# Editing an antibody Fv against an ANR family transcriptional regulator

Target, an ANR family transcriptional regulator: MSFKYRDSPLYFRAAREAAHIEREGDYLRASKIWNKAARHSRNTQNIEWAENRSDFCLKQLERDKNNENTRRRDRKASRQ

Starting Fv, numbered sequentially along each chain: VH: QITLKESGPTLVKPTQTLTLTCTVSGFSLTDYSVHWIRQPPGKALEWLGVIRITGITSYNAAFMSRLTITKDNSKNQVVLTMNNMDPVDTATYYCARTQAGKLYFDYWGQGTLVTVSS VL: DIQMTQSPSSLSASVGDRVTITCKASQDIDDALAWYQQKPGKAPKLLIYYASNRATGVPDRFSGSGYGTDFTFTISSLQPEDIATYFCQQKEQRPYTFGQGTKLEIK

Co-folded model of the target and the binder:
């Protein structure tokens, strides 16, 4: 079962970095690094995991953009 | 031999729903994601969406309100459904594959021209 | 959305000429760029992936280079069978986007 738990050193390095950047809330960068992790992987489970994390990061990025746009509109409205 | 082939109607009336089927051979839909891409006459290719090996989908936001991509791994089929067709949707529609985790389309179907007119 | 701007839009050259096509991304896409060849009425064919890697079975005369926003595709010695439209594609960020294409003709 070596293939099931084996993957390239580049996968593990990229995945750890992506997880760290994601925890810091830098979702655009984390999404890109998760995609690089998937690119280096030889393990289908790890590939799917990394792609799912990349999608999660993109969804979080969109939520952050929407929240910031709402705050800007609210600030403009309250100034009136 | 790796092949993808698009099939479905070539003429659709405005407001109707388009259904296209991509039939694949020589590889498994459990190993490769399948994308739909279209090319309006004389214009650049447009990415429509993807269904990944697990069945998770992602769509181009410009089309997502009227797109659905589904698949049946055992039948080697990926199905595109696009609602509320308009003449501007006239295009050649392609399916293409990507190995999971890769950032390029290594095999494409021949494409099928879909004309939307009264 | 990341726009891909391709130059030139058409090109005429002689057999044996060196042909260069460029593609510029509106945002940094690292090496997430592919080049495709499409002959009339045919499916697109992958030539170059990750900016510079030749796909299996692609002749040595085809090459690519670049990183970030500026990318170059080169045919070192044009052959008669290279008549086609060539286009780049980014897959760094959804929606994945394509250059408008370069139509290559042989004099």
């Amino acid at each position: 079962m070596s293939f099931k738990y084996r993957d390239s050193p580049l996968y593990f390095r990229a995945a750890r970095e992506a997880a760290h950047i994601e925890r810091e809330g830098d979702y655009l960068r984390a999404s890109k690094i998760w995609n690089k992790a998937a690119r280096h992987s030889r393990n289908t489970q790890n590939i799917e995991w990394a792609e799912n994390r990349s999608d999660f990061c993109l969804k979080q990025l969109e939520r952050d953009k929407n929240n910031e746009n709402t705050r800007r509109r609210d600030r403009k409205a309250s100034r009136q | 031999q790796i092949t993808l082939k698009e099939s479905g109607p070539t003429l659709v009336k405005p407001t109707q729903t388009l259904t296209l089927t991509c039939t694949v051979s020589g590889f498994s839909l459990t190993d490769y994601s399948v994308h739909w891409i279209r090319q309006p006459p004389g214009k650049a290719l447009e990415w429509l969406g993807v269904i990944r090996i697990t069945g998770i989908t992602s769509y181009n936001a410009a089309f997502m309100s009227r797109l659905t991509i589904t698949k049946d791994n055992s039948k080697n089929q990926v199905v595109l459904t696009m609602n509320n067709m308009d003449p501007v949707d006239t295009a050649t529609y392609y399916c293409a594959r990507t190995q999971a985790g890769k950032l390029y389309f290594d095999y494409w179907g021949q494409g099928t021209l879909v004309t939307v007119s009264s | 959305d990341i726009q891909m701007t391709q130059s030139p839009s058409s090109l005429s050259a002689s057999v044996g000429d060196r042909v260069t096509i460029t593609c510029k991304a509106s945002q940094d896409i690292d090496d997430a760029l592919a080049w495709y060849q499409q002959k009339p009425g045919k499916a697109p064919k992958l030539l170059i992936y990750y900016a510079s890697n030749r796909a299996t079975g692609v002749p040595d005369r085809f090459s690519g280079s670049g990183y970030g926003t500026d990318f170059t595709f080169t045919i070192s010695s044009l052959q008669p069978e290279d008549i086609a439209t060539y286009f780049c594609q980014q897959k760094e960020q959804r929606p994945y986007t394509f250059g408008q294409g370069t139509k290559l003709e042989i004099k």

All structures and binding effects here are computed, not measured.

## Trial 1: heavy 52

The edit is R to Y at heavy position 52, in CDR-H2. The arginine forms salt bridges with target E48, E51 and D55, lies against E51 and hydrogen bonds to N52. Compared with the template (the best design so far, here the starting Fv), the edit produces looser predicted binding.

The variant has no reliable placement on the target. A neutral ring probably cannot replace a positive group shared among acidic side chains. The edit is dropped.

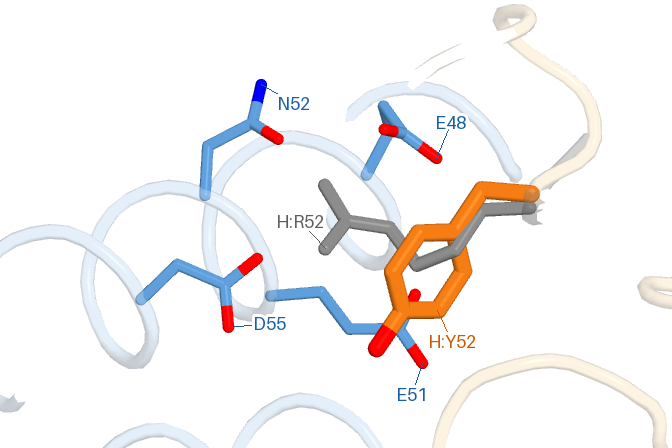
R to Y at heavy 52, overlaid on the template's pose, with the old side chain gray, the new one orange and target E48, E51, N52 and D55 blue. Each close-up shows one of several predicted models, with close polar atoms joined by dashes; a bond that most other predictions lack is treated as absent in the text.

## Trial 2: heavy 102

The edit is K to I at heavy position 102, in CDR-H3, where lysine only grazes target R39. What this does is reduce predicted binding, so lysine stays.

The bound arrangement becomes uncertain. So faint an original contact does not explain the loss, though the loop may need a flexible, positive residue here.

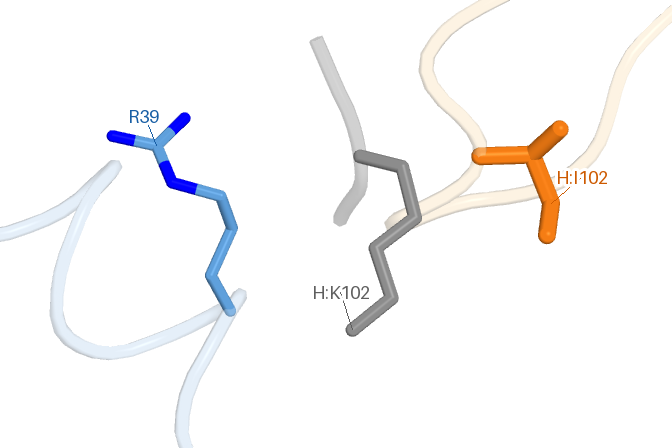
K to I at heavy 102, with target R39.

## Trial 3: light 30

The edit is D to W at light position 30, a CDR-L1 site without a consistent target contact. Of the template and the variant, the better predicted binder is the template, which stands.

No dependable pose emerges, and the contacts offer no explanation. Losing a negative charge near the target's lysines may matter, as may the added bulk.

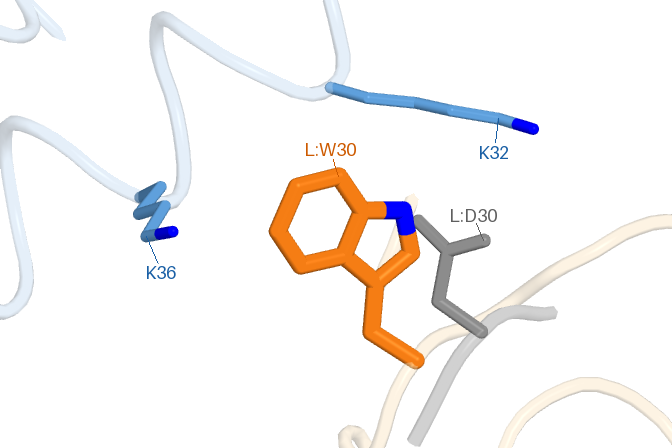
D to W at light 30, with target K32 and K36.

## Trial 4: heavy 100

The edit is A to M at heavy position 100, in CDR-H3. The alanine brushes target I47 and E51. Relative to the template, methionine gives weaker computed binding and is not kept.

Its contacts cannot be assigned with confidence. The space beside the target helix may fit a methyl group but little more.

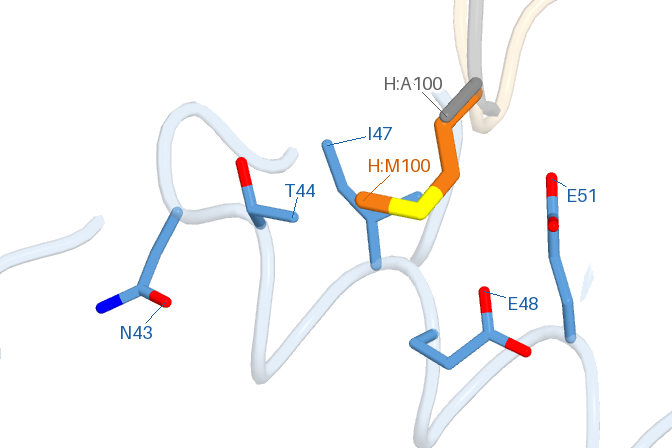
A to M at heavy 100, overlaid on the template's pose, with target N43, T44, I47, E48 and E51.

## Trial 5: heavy 52

The edit is R to W at heavy position 52, replacing the arginine that pairs with target E48, E51 and D55. Its effect is to cut predicted binding sharply, and the template is unchanged.

The variant finds no convincing pose. Like tyrosine, tryptophan lacks the positive charge, and its larger ring may also crowd the site.

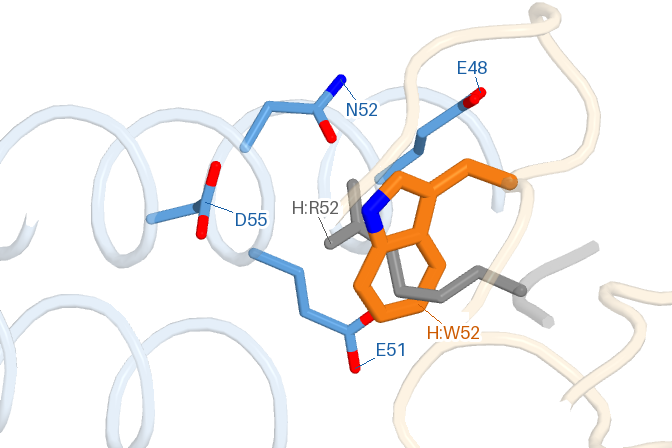
R to W at heavy 52, with target E48, E51, N52 and D55.

## Trial 6: light 92

The edit is E to H at light position 92, in CDR-L3. The glutamate rests against target K32 and forms a salt bridge with it. Of the two designs, the template is expected to bind better, so glutamate remains.

The modelled complex is uncertain. Histidine is mostly neutral and presumably gives up the attraction to the lysine.

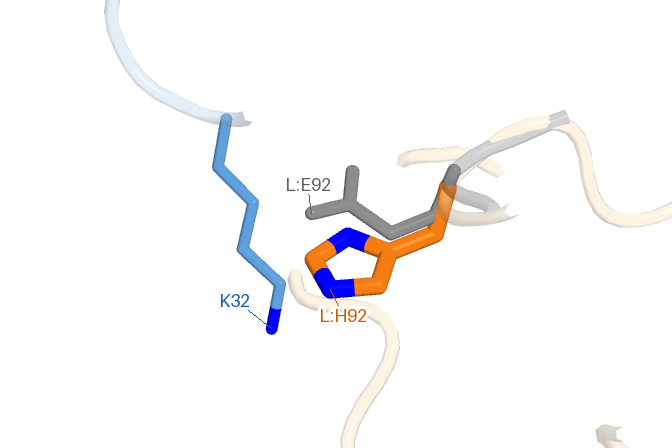
E to H at light 92, overlaid on the template's pose, with target K32.

## Trial 7: heavy 54

The edit is T to F at heavy position 54, in CDR-H2. The threonine touches target E48 and hydrogen bonds to it. Compared with the template, the edit produces tighter predicted binding, and this variant becomes the template.

Phenylalanine loses the hydrogen bond but still lies against E48, while heavy A100 now settles against target I47. Broader surface contact from the ring probably outweighs the lost bond.

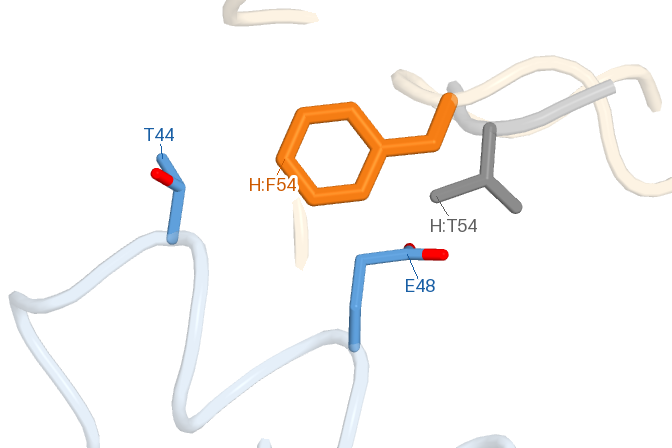
T to F at heavy 54, with target T44 and E48.

## Trial 8: heavy 53

The edit is I to R at heavy position 53, in CDR-H2, where isoleucine sits against target T44 and E48. What it does is greatly reduce computed binding, so it is discarded.

No trustworthy pose results. Although E48 is acidic, this spot seems to need compact nonpolar packing more than another positive charge.

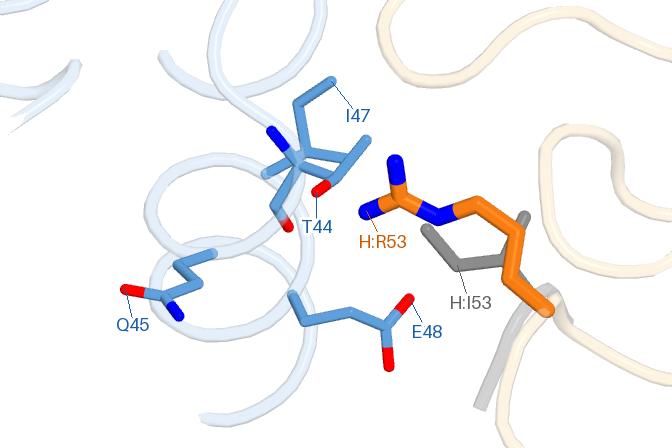
I to R at heavy 53, overlaid on the template's pose, with target T44, Q45, I47 and E48.

## Trial 9: heavy 58

The edit is S to R at heavy position 58, in CDR-H2. The serine makes no lasting target contact. Between template and variant, the better predicted binder is the variant, so heavy R58 joins F54 in the template.

The arginine forms a salt bridge with target D55. Its length and charge likely let it engage an acid that serine cannot reach.

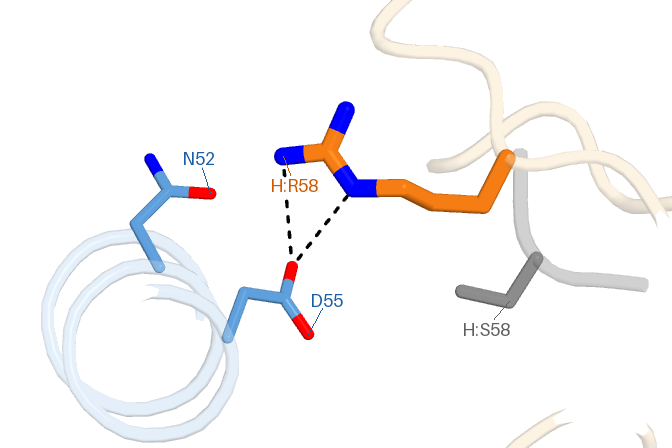
S to R at heavy 58, with target N52 and D55.

## Trial 10: heavy 54

The edit is F to Y at heavy position 54, whose ring now lies across target T44, Q45 and E48. Set against the template, tyrosine gives about equivalent predicted binding, and phenylalanine is retained.

Tyrosine keeps that packing and adds a hydrogen bond to T44. As with threonine, hydrogen bonding seems to matter less than having a ring, perhaps because the hydroxyl merely trades water for a protein partner.

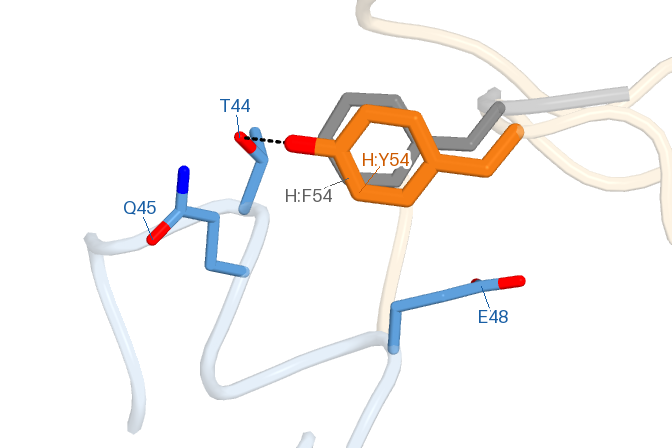
F to Y at heavy 54, with target T44, Q45 and E48.

## Trial 11: heavy 101

The edit is G to M at heavy position 101, in CDR-H3. The glycine backbone hydrogen bonds to target E51. The effect is a steep fall in predicted binding, so glycine stays.

The variant cannot be placed reliably. Having no side chain probably lets glycine approach the helix closely, whereas methionine may clash or reshape the loop.

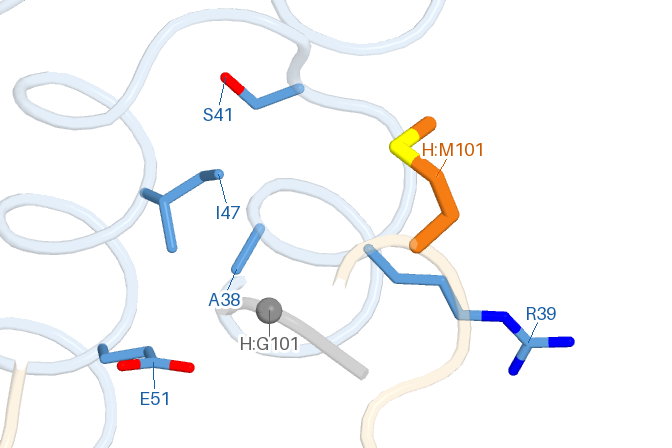
G to M at heavy 101, overlaid on the template's pose, with target A38, R39, S41, I47 and E51.

## Trial 12: heavy 52

The edit is R to D at heavy position 52, where arginine still bridges target E48, E51 and D55. Of the pair, the template is by far the better predicted binder and is kept.

Again the pose is unresolved. Aspartate removes the positive charge, as both aromatic replacements do, and probably repels the acidic cluster too.

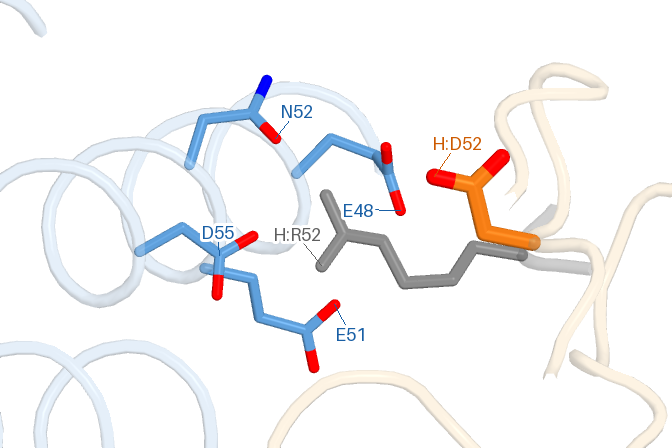
R to D at heavy 52, overlaid on the template's pose, with target E48, E51, N52 and D55.

## Trial 13: light 50

The edit is Y to D at light position 50, in CDR-L2. The tyrosine leans on target R39. Compared with the template, the edit produces much looser modelled binding and is dropped.

Aspartate makes no persistent target contact, and light D31 also loses its salt bridge to R39. The ring may hold that arginine in place for its partner, a job a short acid cannot do despite its complementary charge.

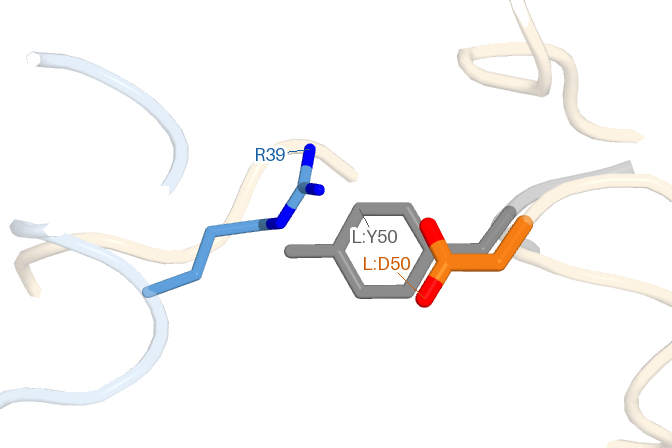
Y to D at light 50, with target R39.

## Trial 14: heavy 102

The edit is K to E at heavy position 102. In the current template, the lysine hydrogen bonds to the backbone of target R39. What the edit does is weaken predicted binding severely, so lysine remains.

No clear binding mode appears. Neither the glutamate nor the isoleucine side chain can donate a hydrogen bond to a backbone carbonyl, and neither is positive, which may account for both results.

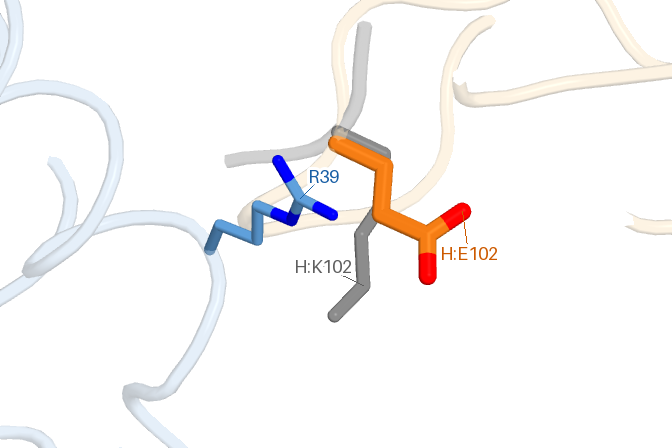
K to E at heavy 102, overlaid on the template's pose, with target R39.

## Trial 15: light 94

The edit is R to K at light position 94, in CDR-L3, where arginine forms a salt bridge with target D55. Of the two, the variant is predicted to bind better, and it becomes the template.

Lysine keeps the salt bridge. Heavy R58 now also presses against target D55, light E92 gains a backbone hydrogen bond to target N35, and light Q93 meets target L58. The slimmer cation may leave its neighbours more room to settle.

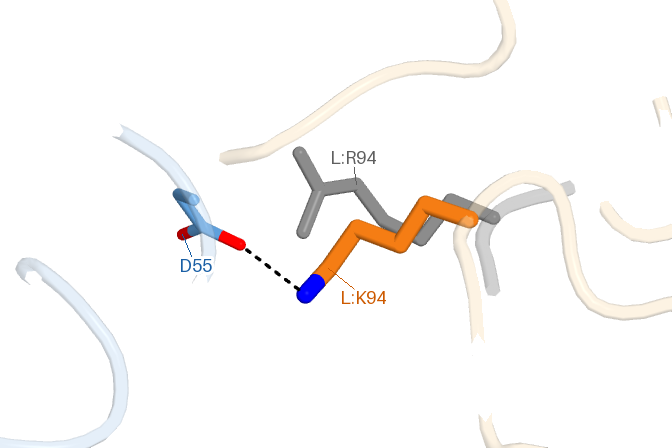
R to K at light 94, with target D55.

## Trial 16: light 31

The edit is D to L at light position 31, in CDR-L1. The aspartate forms a salt bridge with target R39. Relative to the template, leucine gives far weaker predicted binding and is not carried forward.

The Fv adopts a different pose, with the leucine against target N66. This suggests that the charge pair helps set the binder's orientation.

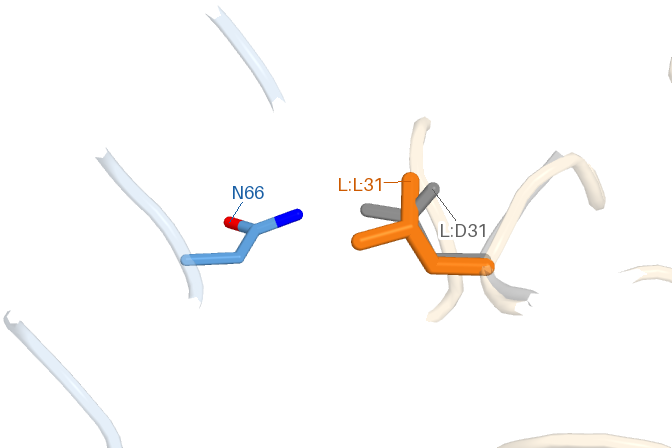
D to L at light 31, with the template overlaid on the new pose and target N66 drawn.

## The best design and what the target favors

The best design is the trial 15 variant, carrying T to F at heavy position 54, S to R at heavy position 58 and R to K at light position 94. It is predicted to bind far better than the starting Fv, with a confidently modelled interface.

Final Fv: VH: QITLKESGPTLVKPTQTLTLTCTVSGFSLTDYSVHWIRQPPGKALEWLGVIRIFGITRYNAAFMSRLTITKDNSKNQVVLTMNNMDPVDTATYYCARTQAGKLYFDYWGQGTLVTVSS VL: DIQMTQSPSSLSASVGDRVTITCKASQDIDDALAWYQQKPGKAPKLLIYYASNRATGVPDRFSGSGYGTDFTFTISSLQPEDIATYFCQQKEQKPYTFGQGTKLEIK

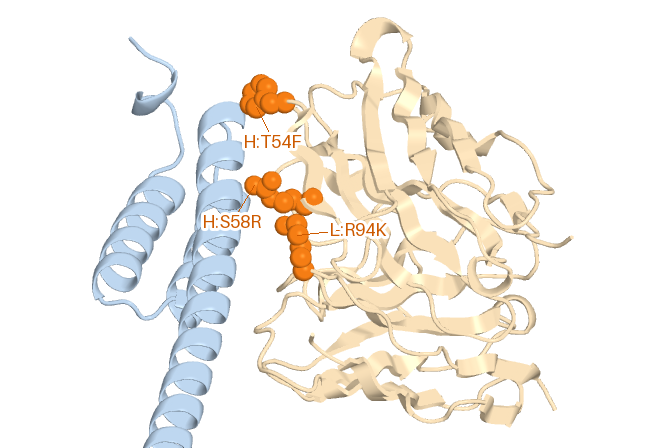
The final complex, with the target pale blue, the binder pale orange and side chains that differ from the start as orange spheres.

The predictions favor matching charges across two helical patches. The target's acidic patch of E48, E51 and D55 takes arginine at heavy 52 and 58, and lysine over arginine at light 94. Its basic patch takes acidic light-chain residues: in the final model, light D28 pairs with target K32, light D30 with K32 and K36, and light D31 with R39, while light E92 rests against K32.

Around these charges, the predictions favor an aromatic ring at heavy 54 and light 50, compact nonpolar packing at heavy 53, small residues at heavy 100 and 101, and lysine at heavy 102. They disfavor removing or reversing the paired charges, adding bulk at heavy 100 or 101, and trading a packing residue for a charged one merely because an opposite charge lies nearby.